# Nanobody changes against a Bacillota glutaredoxin domain-containing protein

A proline lying between two closely spaced cysteines marks this site on the target, a glutaredoxin domain-containing protein from Bacillota. The binder is a 126-residue nanobody. All structures and binding outcomes here are computed predictions, not assay measurements.

Target sequence: MINKKVVFGSSMCPDCIVMKNELDKRGIKYLYLDINENLANLKKFLIFRENSAFDFAKKNGSIGIPAMVINDGEKIIFSIEEFDKLF

Starting nanobody: QVQLVESGGGLVQPGGSLRLSCAASGFDSDEYAYYAMGWFRQAPGQGLEAVAAISGRGGYTYYADSVKGRFTISRDNSKNTLYLQMNSLRAEDTAVYYCAAVKPGFGMSLGPSYYWGQGTLVTVSS

Co-folded model of the target and the binder:
């Protein structure tokens, strides 16, 4: 089974920067979509943001990035710590 | 209300050193430790550049290639403070330096998750 990984983030977000750097250091394959660079990335993110995994962000007025969307939304995680628990 | 205030900027000769501080206020007890912190800079006529970043507990760091080996990011969560030690400074390091704080995407905290300071000017000149 292929574990497709898409990370939504921003180059102006320290937490996103740290996650991206750590994934790159480990040689993990993923697609990085910066939501500040173009509206297409933001639009894709907003579709996934409807998932209940983002309820914490929606309730708190937070964007909810970085967000790693695995297998088109079968699992959504928000930290390296969560990544380590799955892989 | 969360506020970030940078300090420690100034005029320094090439090869010199400066230590920037970012004092965070308005966080509840231990809340600061959940935030990832970063230093960004903007030189005249240039866009904003990420310089360094550090995770909440300090376990993960990032440095731009242009500063690796010269700059060290650190944080003291007991003082709600972020630091940037800048050594071997060069003219191209001249910029306004900003600190930023962001709560990870799965936090327990309420309210906005993204804050910026006002900036501190670093000038590296003979």
């Amino acid at each position: 089974m292929i574990n497709k990984k898409v990370v939504f983030g921003s180059s102006m977000c320290p937490d996103c920067i740290v996650m991206k750097n750590e994934l790159d250091k480990r040689g993990i394959k993923y697609l990085y979509l910066d939501i500040n660079e173009n509206l297409a990335n933001l639009k894709k993110f907003l579709i996934f943001r409807e998932n209940s995994a983002f309820d914490f962000a929606k309730k708190n007025g937070s964007i909810g990035i970085p967000a790693m969307v695995i297998n088109d939304g079968e699992k959504i995680i928000f930290s390296i710590e969560e990544f380590d628990k799955l892989f | 209300q969360v506020q970030l205030v940078e300090s420690g900027g100034g005029l320094v000769q090439p090869g010199g050193s400066l230590r920037l501080s970012c004092a965070a206020s308005g966080f509840d007890s231990d809340e600061y430790a959940y935030y990832a912190m970063g230093w960004f800079r903007q030189a005249p006529g240039q866009g904003l550049e990420a310089v360094a970043a550090i995770s909440g507990r300090g376990g993960y760091t990032y440095y731009a290639d242009s500063v690796k080996g010269r700059f060290t990011i650190s944080r003291d969560n007991s003082k709600n403070t972020l630091y940037l030690q800048m050594n071997s400074l060069r003219a191209e390091d001249t910029a306004v330096y900003y600190c930023a704080a962001v709560k990870p995407g799965f936090g327990m905290s309420l309210g906005p998750s993204y804050y910026w300071g006002q900036g501190t000017l670093v000038t590296v000149s003979s």

That proline, target P14, meets binder A36, F40, A53 and V102. Each mutant is built on and compared with the reference, meaning the best design so far.

## P104S+F106R

In CDR3, P104 grazes target D15 and F106 rests against target F56. The modeled complex suggests that P104S+F106R greatly tightens binding, and it becomes the reference.

S104 sits against target D15, while R106 lies along target F56, F78 and E82, forming a salt bridge with the last. Binder G107 gains a backbone hydrogen bond to target N60, and binder S113 reaches target S62. Arginine plausibly suits an aromatic patch edged by an acid, though neither change is tested alone.

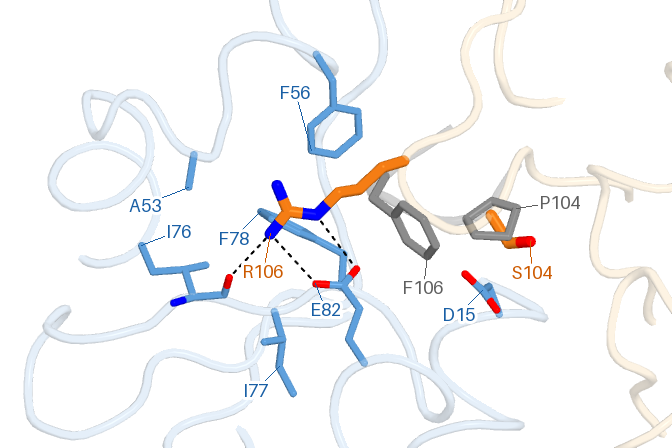
P104S+F106R, with old side chains gray, new ones orange, and target residues including D15, F56, F78 and E82 blue. Throughout, dashed lines are the polar contacts of just the one model drawn; some don't hold up in repeat predictions, and the text doesn't count them.

## G38L+G107P

G38 in CDR1 lightly touches target P14, and the backbone of G107 in CDR3 bonds to target N60. Predicted affinity for G38L+G107P is sharply diminished versus the reference.

No reliable pose emerges. Leucine may crowd target P14, or proline may distort CDR3.

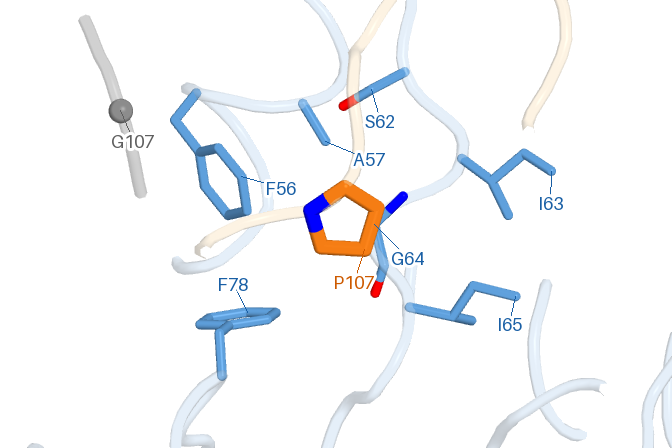
G107P overlaid on the earlier pose, near target F56, S62 and I65.

## D28P

D28 in CDR1 has no lasting target contact. The D28P mutant is predicted to perform about on par with the reference, which stays in place.

P28 also stays clear of the target, probably explaining the tolerance. Binder S113 loses its contact with target S62 at little apparent cost.

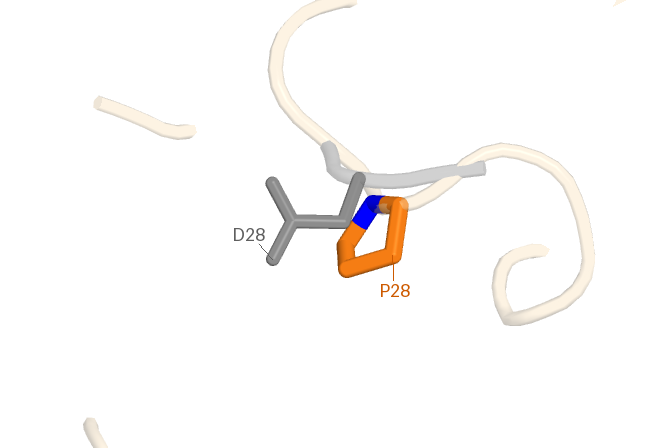
D28P, with no target residue near enough to draw.

## M37L

M37 in CDR1 only brushes target P14. The expected effect of M37L on affinity is beneficial, and the change is carried forward.

L37 touches target P14 just as lightly, so the contacts do not explain the gain.

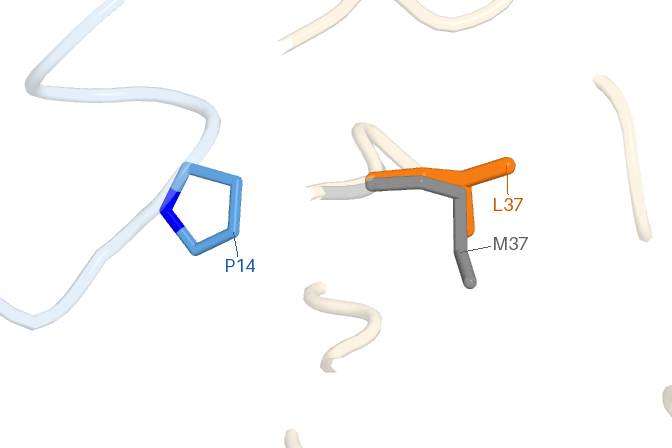
M37L beside target P14.

## Y34K+R106F

Y34 in CDR1 has no stable target contact. Binder R106 covers target F56 and F78, pairs with E82 and hydrogen-bonds to the I76 backbone. With Y34K+R106F, the nanobody is predicted to bind far more weakly than the reference.

K34 finds no partner. F106 meets target F56 and N60, and new backbone bonds link binder positions 106 and 107 to target S62, G64 and I65. These apparently cannot replace the arginine's interactions, although Y34K may share the blame.

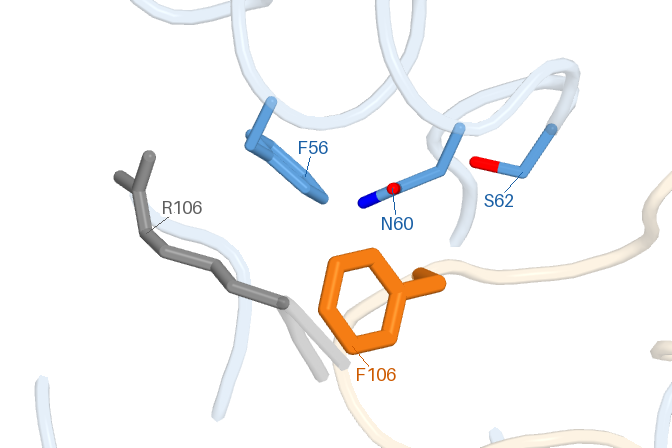
R106F near target F56, N60 and S62, with the old binder overlaid on the new pose.

## G56A+G58R+K103R

G56 and G58 in CDR2 make no persistent target contact, and K103 in CDR3 skims target D15. G56A+G58R+K103R leaves the nanobody a stronger predicted binder, and all three changes enter the reference.

R58 forms a salt bridge with target D84, and binder Y60 gains a hydrogen bond to target R26. A56 and R103 add no contacts. The new charge pair is a plausible contributor, but its effect is not isolated.

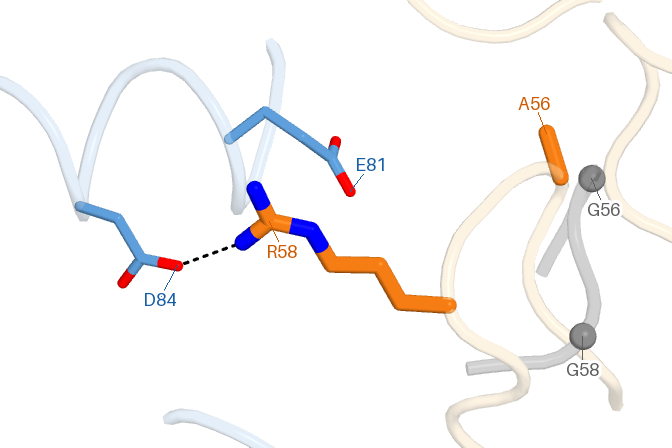
G56A+G58R near target E81 and D84, with the old binder overlaid on the new pose.

## V102G+M108S

In CDR3, V102 nestles against target C13, P14 and D15, while M108 grazes target N60. The modeled complex suggests that V102G+M108S loosens binding relative to the reference.

Neither new residue holds a target contact. Removing the valine side chain probably leaves the surface around target P14 less well covered.

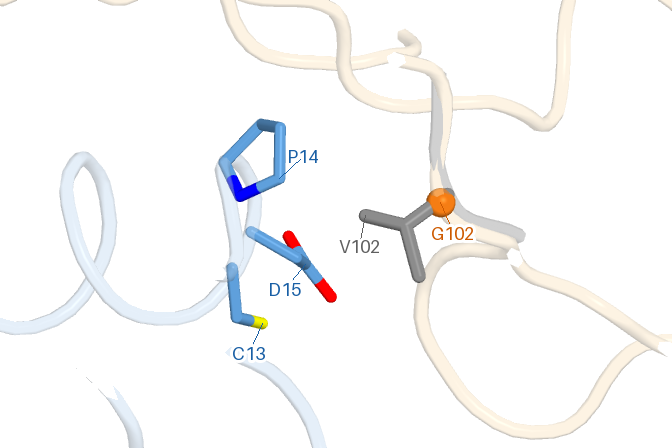
V102G beside target C13, P14 and D15.

## I54V+R57E+S109N

In CDR2, I54 brushes target V18 and R57 lies against target E81. The backbone of S109 in CDR3 bonds to target N60. Computed affinity for I54V+R57E+S109N is diminished versus the reference.

V54 and N109 keep the earlier contacts, but binder A53 parts from target I17. E57 puts a negative charge beside target E81, making repulsion a likely factor.

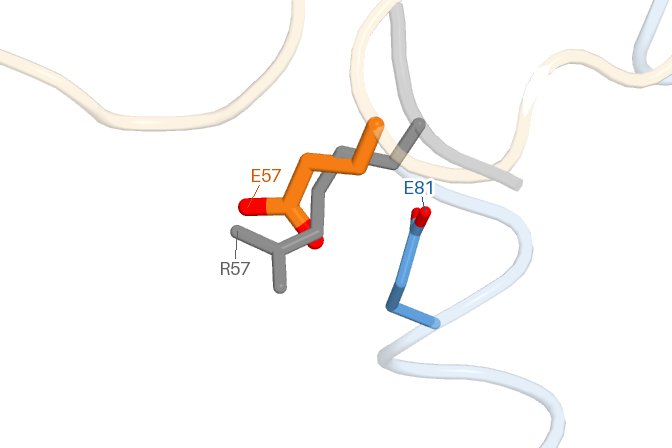
R57E beside target E81.

## T61I+Y62R+S104Y

In CDR2, the T61 backbone bonds to target N21, and Y62 leans on target I17 and N21. S104 in CDR3 hydrogen-bonds to target D15. The T61I+Y62R+S104Y mutant is predicted to perform far worse than the reference.

The nanobody cannot be placed with confidence. Losing the ring at 62 or adding bulk at 104 could each be responsible.

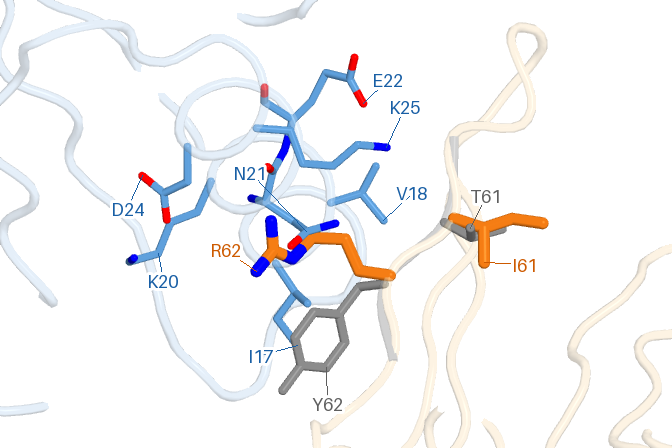
T61I+Y62R overlaid on the earlier pose, near target I17, V18 and N21.

## V102S+R106F+M108R

In CDR3, V102 covers target C13, P14 and D15; R106 engages target F56, I76, F78 and E82; and M108 skims target N60. The expected effect of V102S+R106F+M108R on affinity is strongly detrimental.

S102 hydrogen-bonds to the target D15 backbone and binder Y114 settles against target M12. However, neither F106 nor R108 holds a contact, and binder G107 loses its bond to target N60. CDR3 seems to release the aromatic patch.

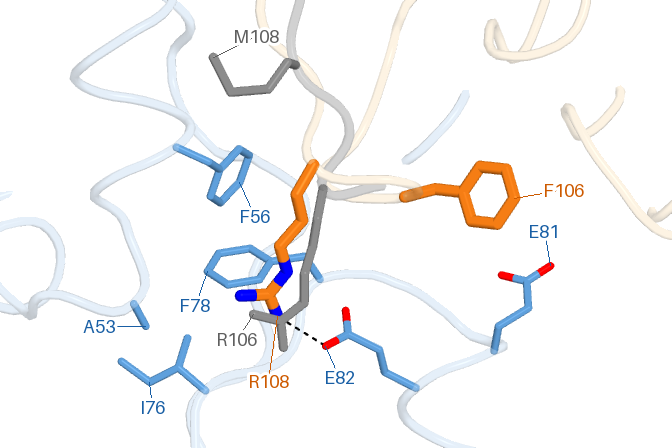
R106F+M108R near target F56, F78 and E82, with the old binder overlaid on the new pose.

## A53T+S55V

In CDR2, A53 fits against target P14 and I17, and S55 just reaches target V18. A53T+S55V leaves the nanobody a much weaker predicted binder than the reference.

There is no dependable pose to inspect. Both replacements branch next to the backbone and may need more room than this surface allows.

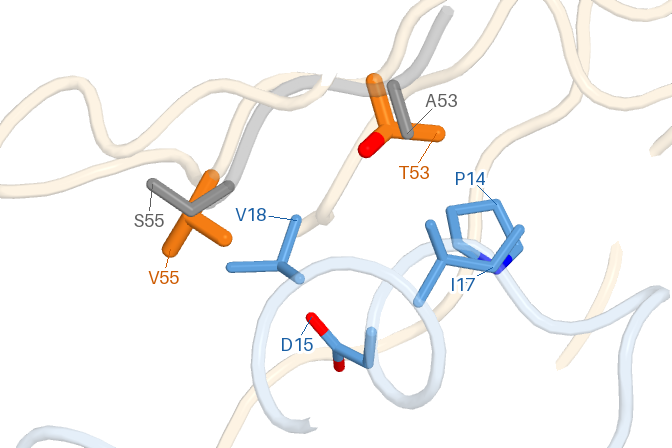
A53T+S55V near target P14, D15, I17 and V18.

## A36T+R58Y+Y60D

A36 in CDR1 contacts target P14 and D15. In CDR2, R58 pairs with target D84, while Y60 rests on target E22 and I80 and bonds to R26. Modeling suggests that A36T+R58Y+Y60D greatly loosens binding versus the reference.

The pose is uncertain. The changes remove a positive charge and add a negative one near target acids, a likely penalty, and threonine may also crowd target P14.

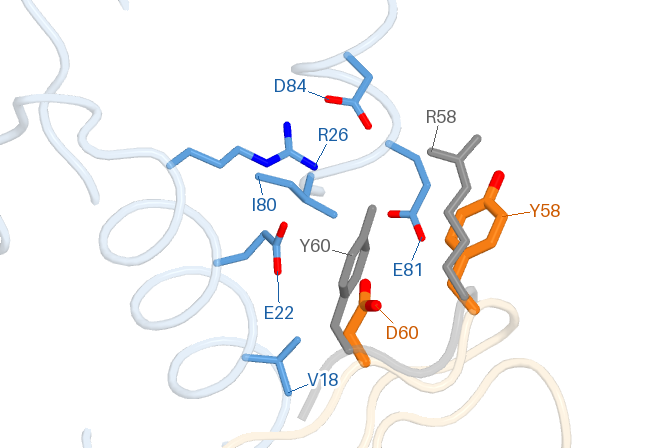
R58Y+Y60D near target E22, R26, I80 and D84.

## R106G+M108R

In CDR3, R106 holds target F56, I76, F78 and E82, while M108 lightly touches target N60. Predicted affinity for R106G+M108R is diminished versus the reference.

G106 only grazes target F78, S79 and E82, but R108 takes over the aromatic contacts and the salt bridge. Binder G105 gains a backbone bond to target D15 and binder L110 meets target K59, while binder Y60 loses its bond to target R26. Glycine may leave room, as phenylalanine would not, for R108 to substitute in part.

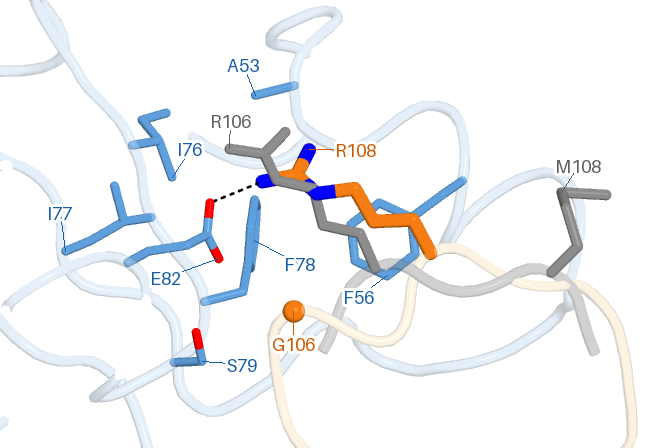
R106G+M108R near target F56, F78 and E82.

## L37V+S55R+G111A

L37 in CDR1, S55 in CDR2 and G111 in CDR3 make glancing contacts with target P14, V18 and N60, respectively. With L37V+S55R+G111A, the nanobody is expected to bind far more weakly than the reference.

V37 still brushes target P14, and A111 has no lasting contact. R55 lies against target V18 and forms salt bridges with D15 and E81, but binder A53 loses target I17 and binder R58 loses target D84. Accommodating the arginine may displace its neighbors, costing more than its charge pairs return.

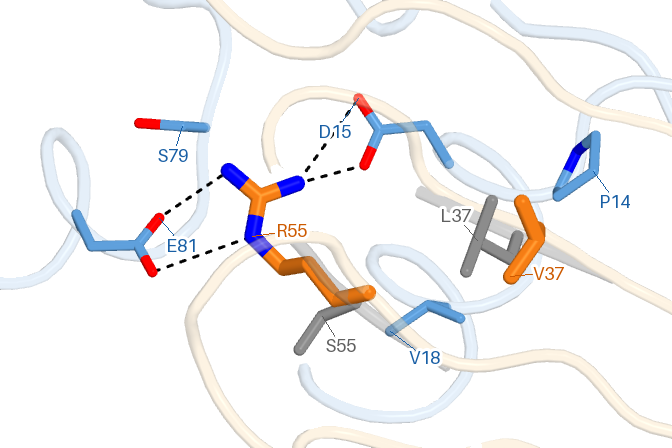
L37V+S55R near target P14, D15, V18 and E81.

## A36K+Y62V

A36 in CDR1 abuts target P14 and D15, and Y62 in CDR2 covers target I17 and N21. The A36K+Y62V mutant is predicted to perform far worse than the reference.

No convincing pose results. Lysine may be too long for its space despite the nearby acid, and valine too short to replace the ring.

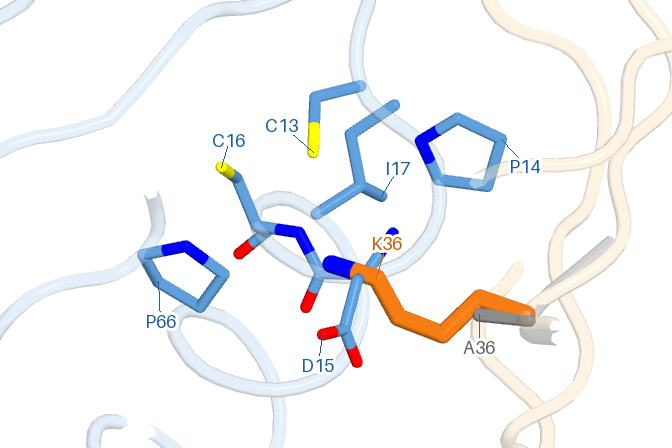
A36K overlaid on the earlier pose, near target C13, P14 and D15.

## Y62D

Here Y62, the CDR2 residue lying on target I17 and N21, changes alone. The expected effect of Y62D on affinity is strongly detrimental.

This single change leaves the pose unresolved. A short, charged aspartate is presumably a poor partner for the nonpolar target I17, and loss of the ring may also help explain the mutants containing Y62R and Y62V.

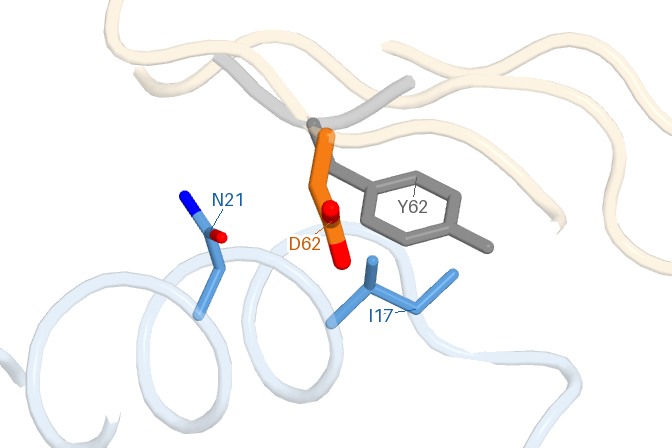
Y62D beside target I17 and N21.

## A100W+S109Q

In CDR3, A100 skims target P14 and the S109 backbone bonds to target N60. A100W+S109Q leaves the nanobody a much weaker predicted binder than the reference.

W100 presses on target M12 and P14, and Q109 touches target N60 without the bond. Binder A36, A53 and V102 lose contact with target P14, I17 and D15, respectively, suggesting that tryptophan wedges the surfaces apart.

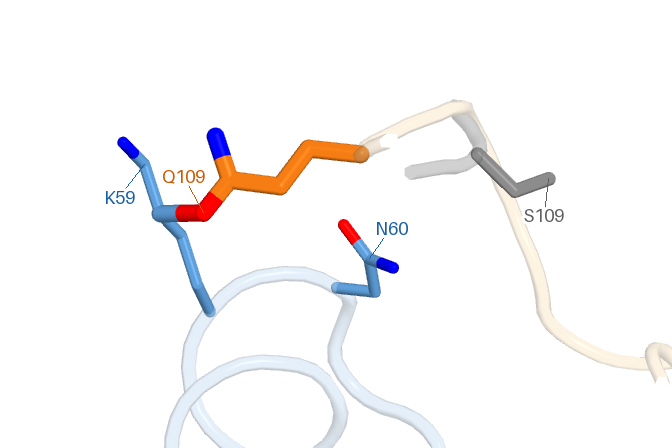
S109Q beside target K59 and N60.

## M37L+G56A+G58R+K103R+P104S+F106R

The best design overall combines these retained changes. It is predicted to bind far better than the starting nanobody, with a confidently modeled interface.

Final nanobody: QVQLVESGGGLVQPGGSLRLSCAASGFDSDEYAYYALGWFRQAPGQGLEAVAAISARRGYTYYADSVKGRFTISRDNSKNTLYLQMNSLRAEDTAVYYCAAVRSGRGMSLGPSYYWGQGTLVTVSS

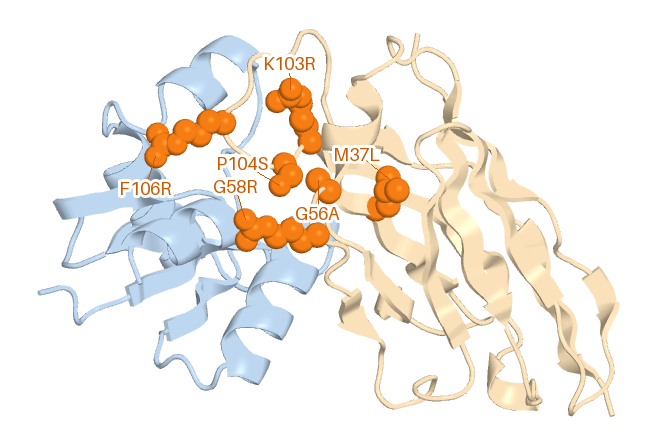
The whole final complex, with the target pale blue, the binder pale orange and side chains that differ from the start as orange spheres.

Around target P14, the predictions favor a close nonpolar fit, with small binder residues at 36, 53 and 100, valine at 102 and the untested framework F40. Along the target helix bearing I17, N21 and E22, they favor binder tyrosines at 60 and 62, with the clearest evidence for Y62.

They also favor binder arginines facing the acids: R57 at target E81, R58 at target D84, and especially R106, which reaches target E82 across F56 and F78. A small polar residue at binder 104 suits target D15, and binder G107 and S109 offer backbone bonds to target N60. Leucine is preferred at binder 37 for no visible reason.

Most of these preferences are inferred from combined changes. Together, the predictions argue against bulk near target P14 or at binder 55, acids facing the target's acids, and new contacts gained by giving up established ones.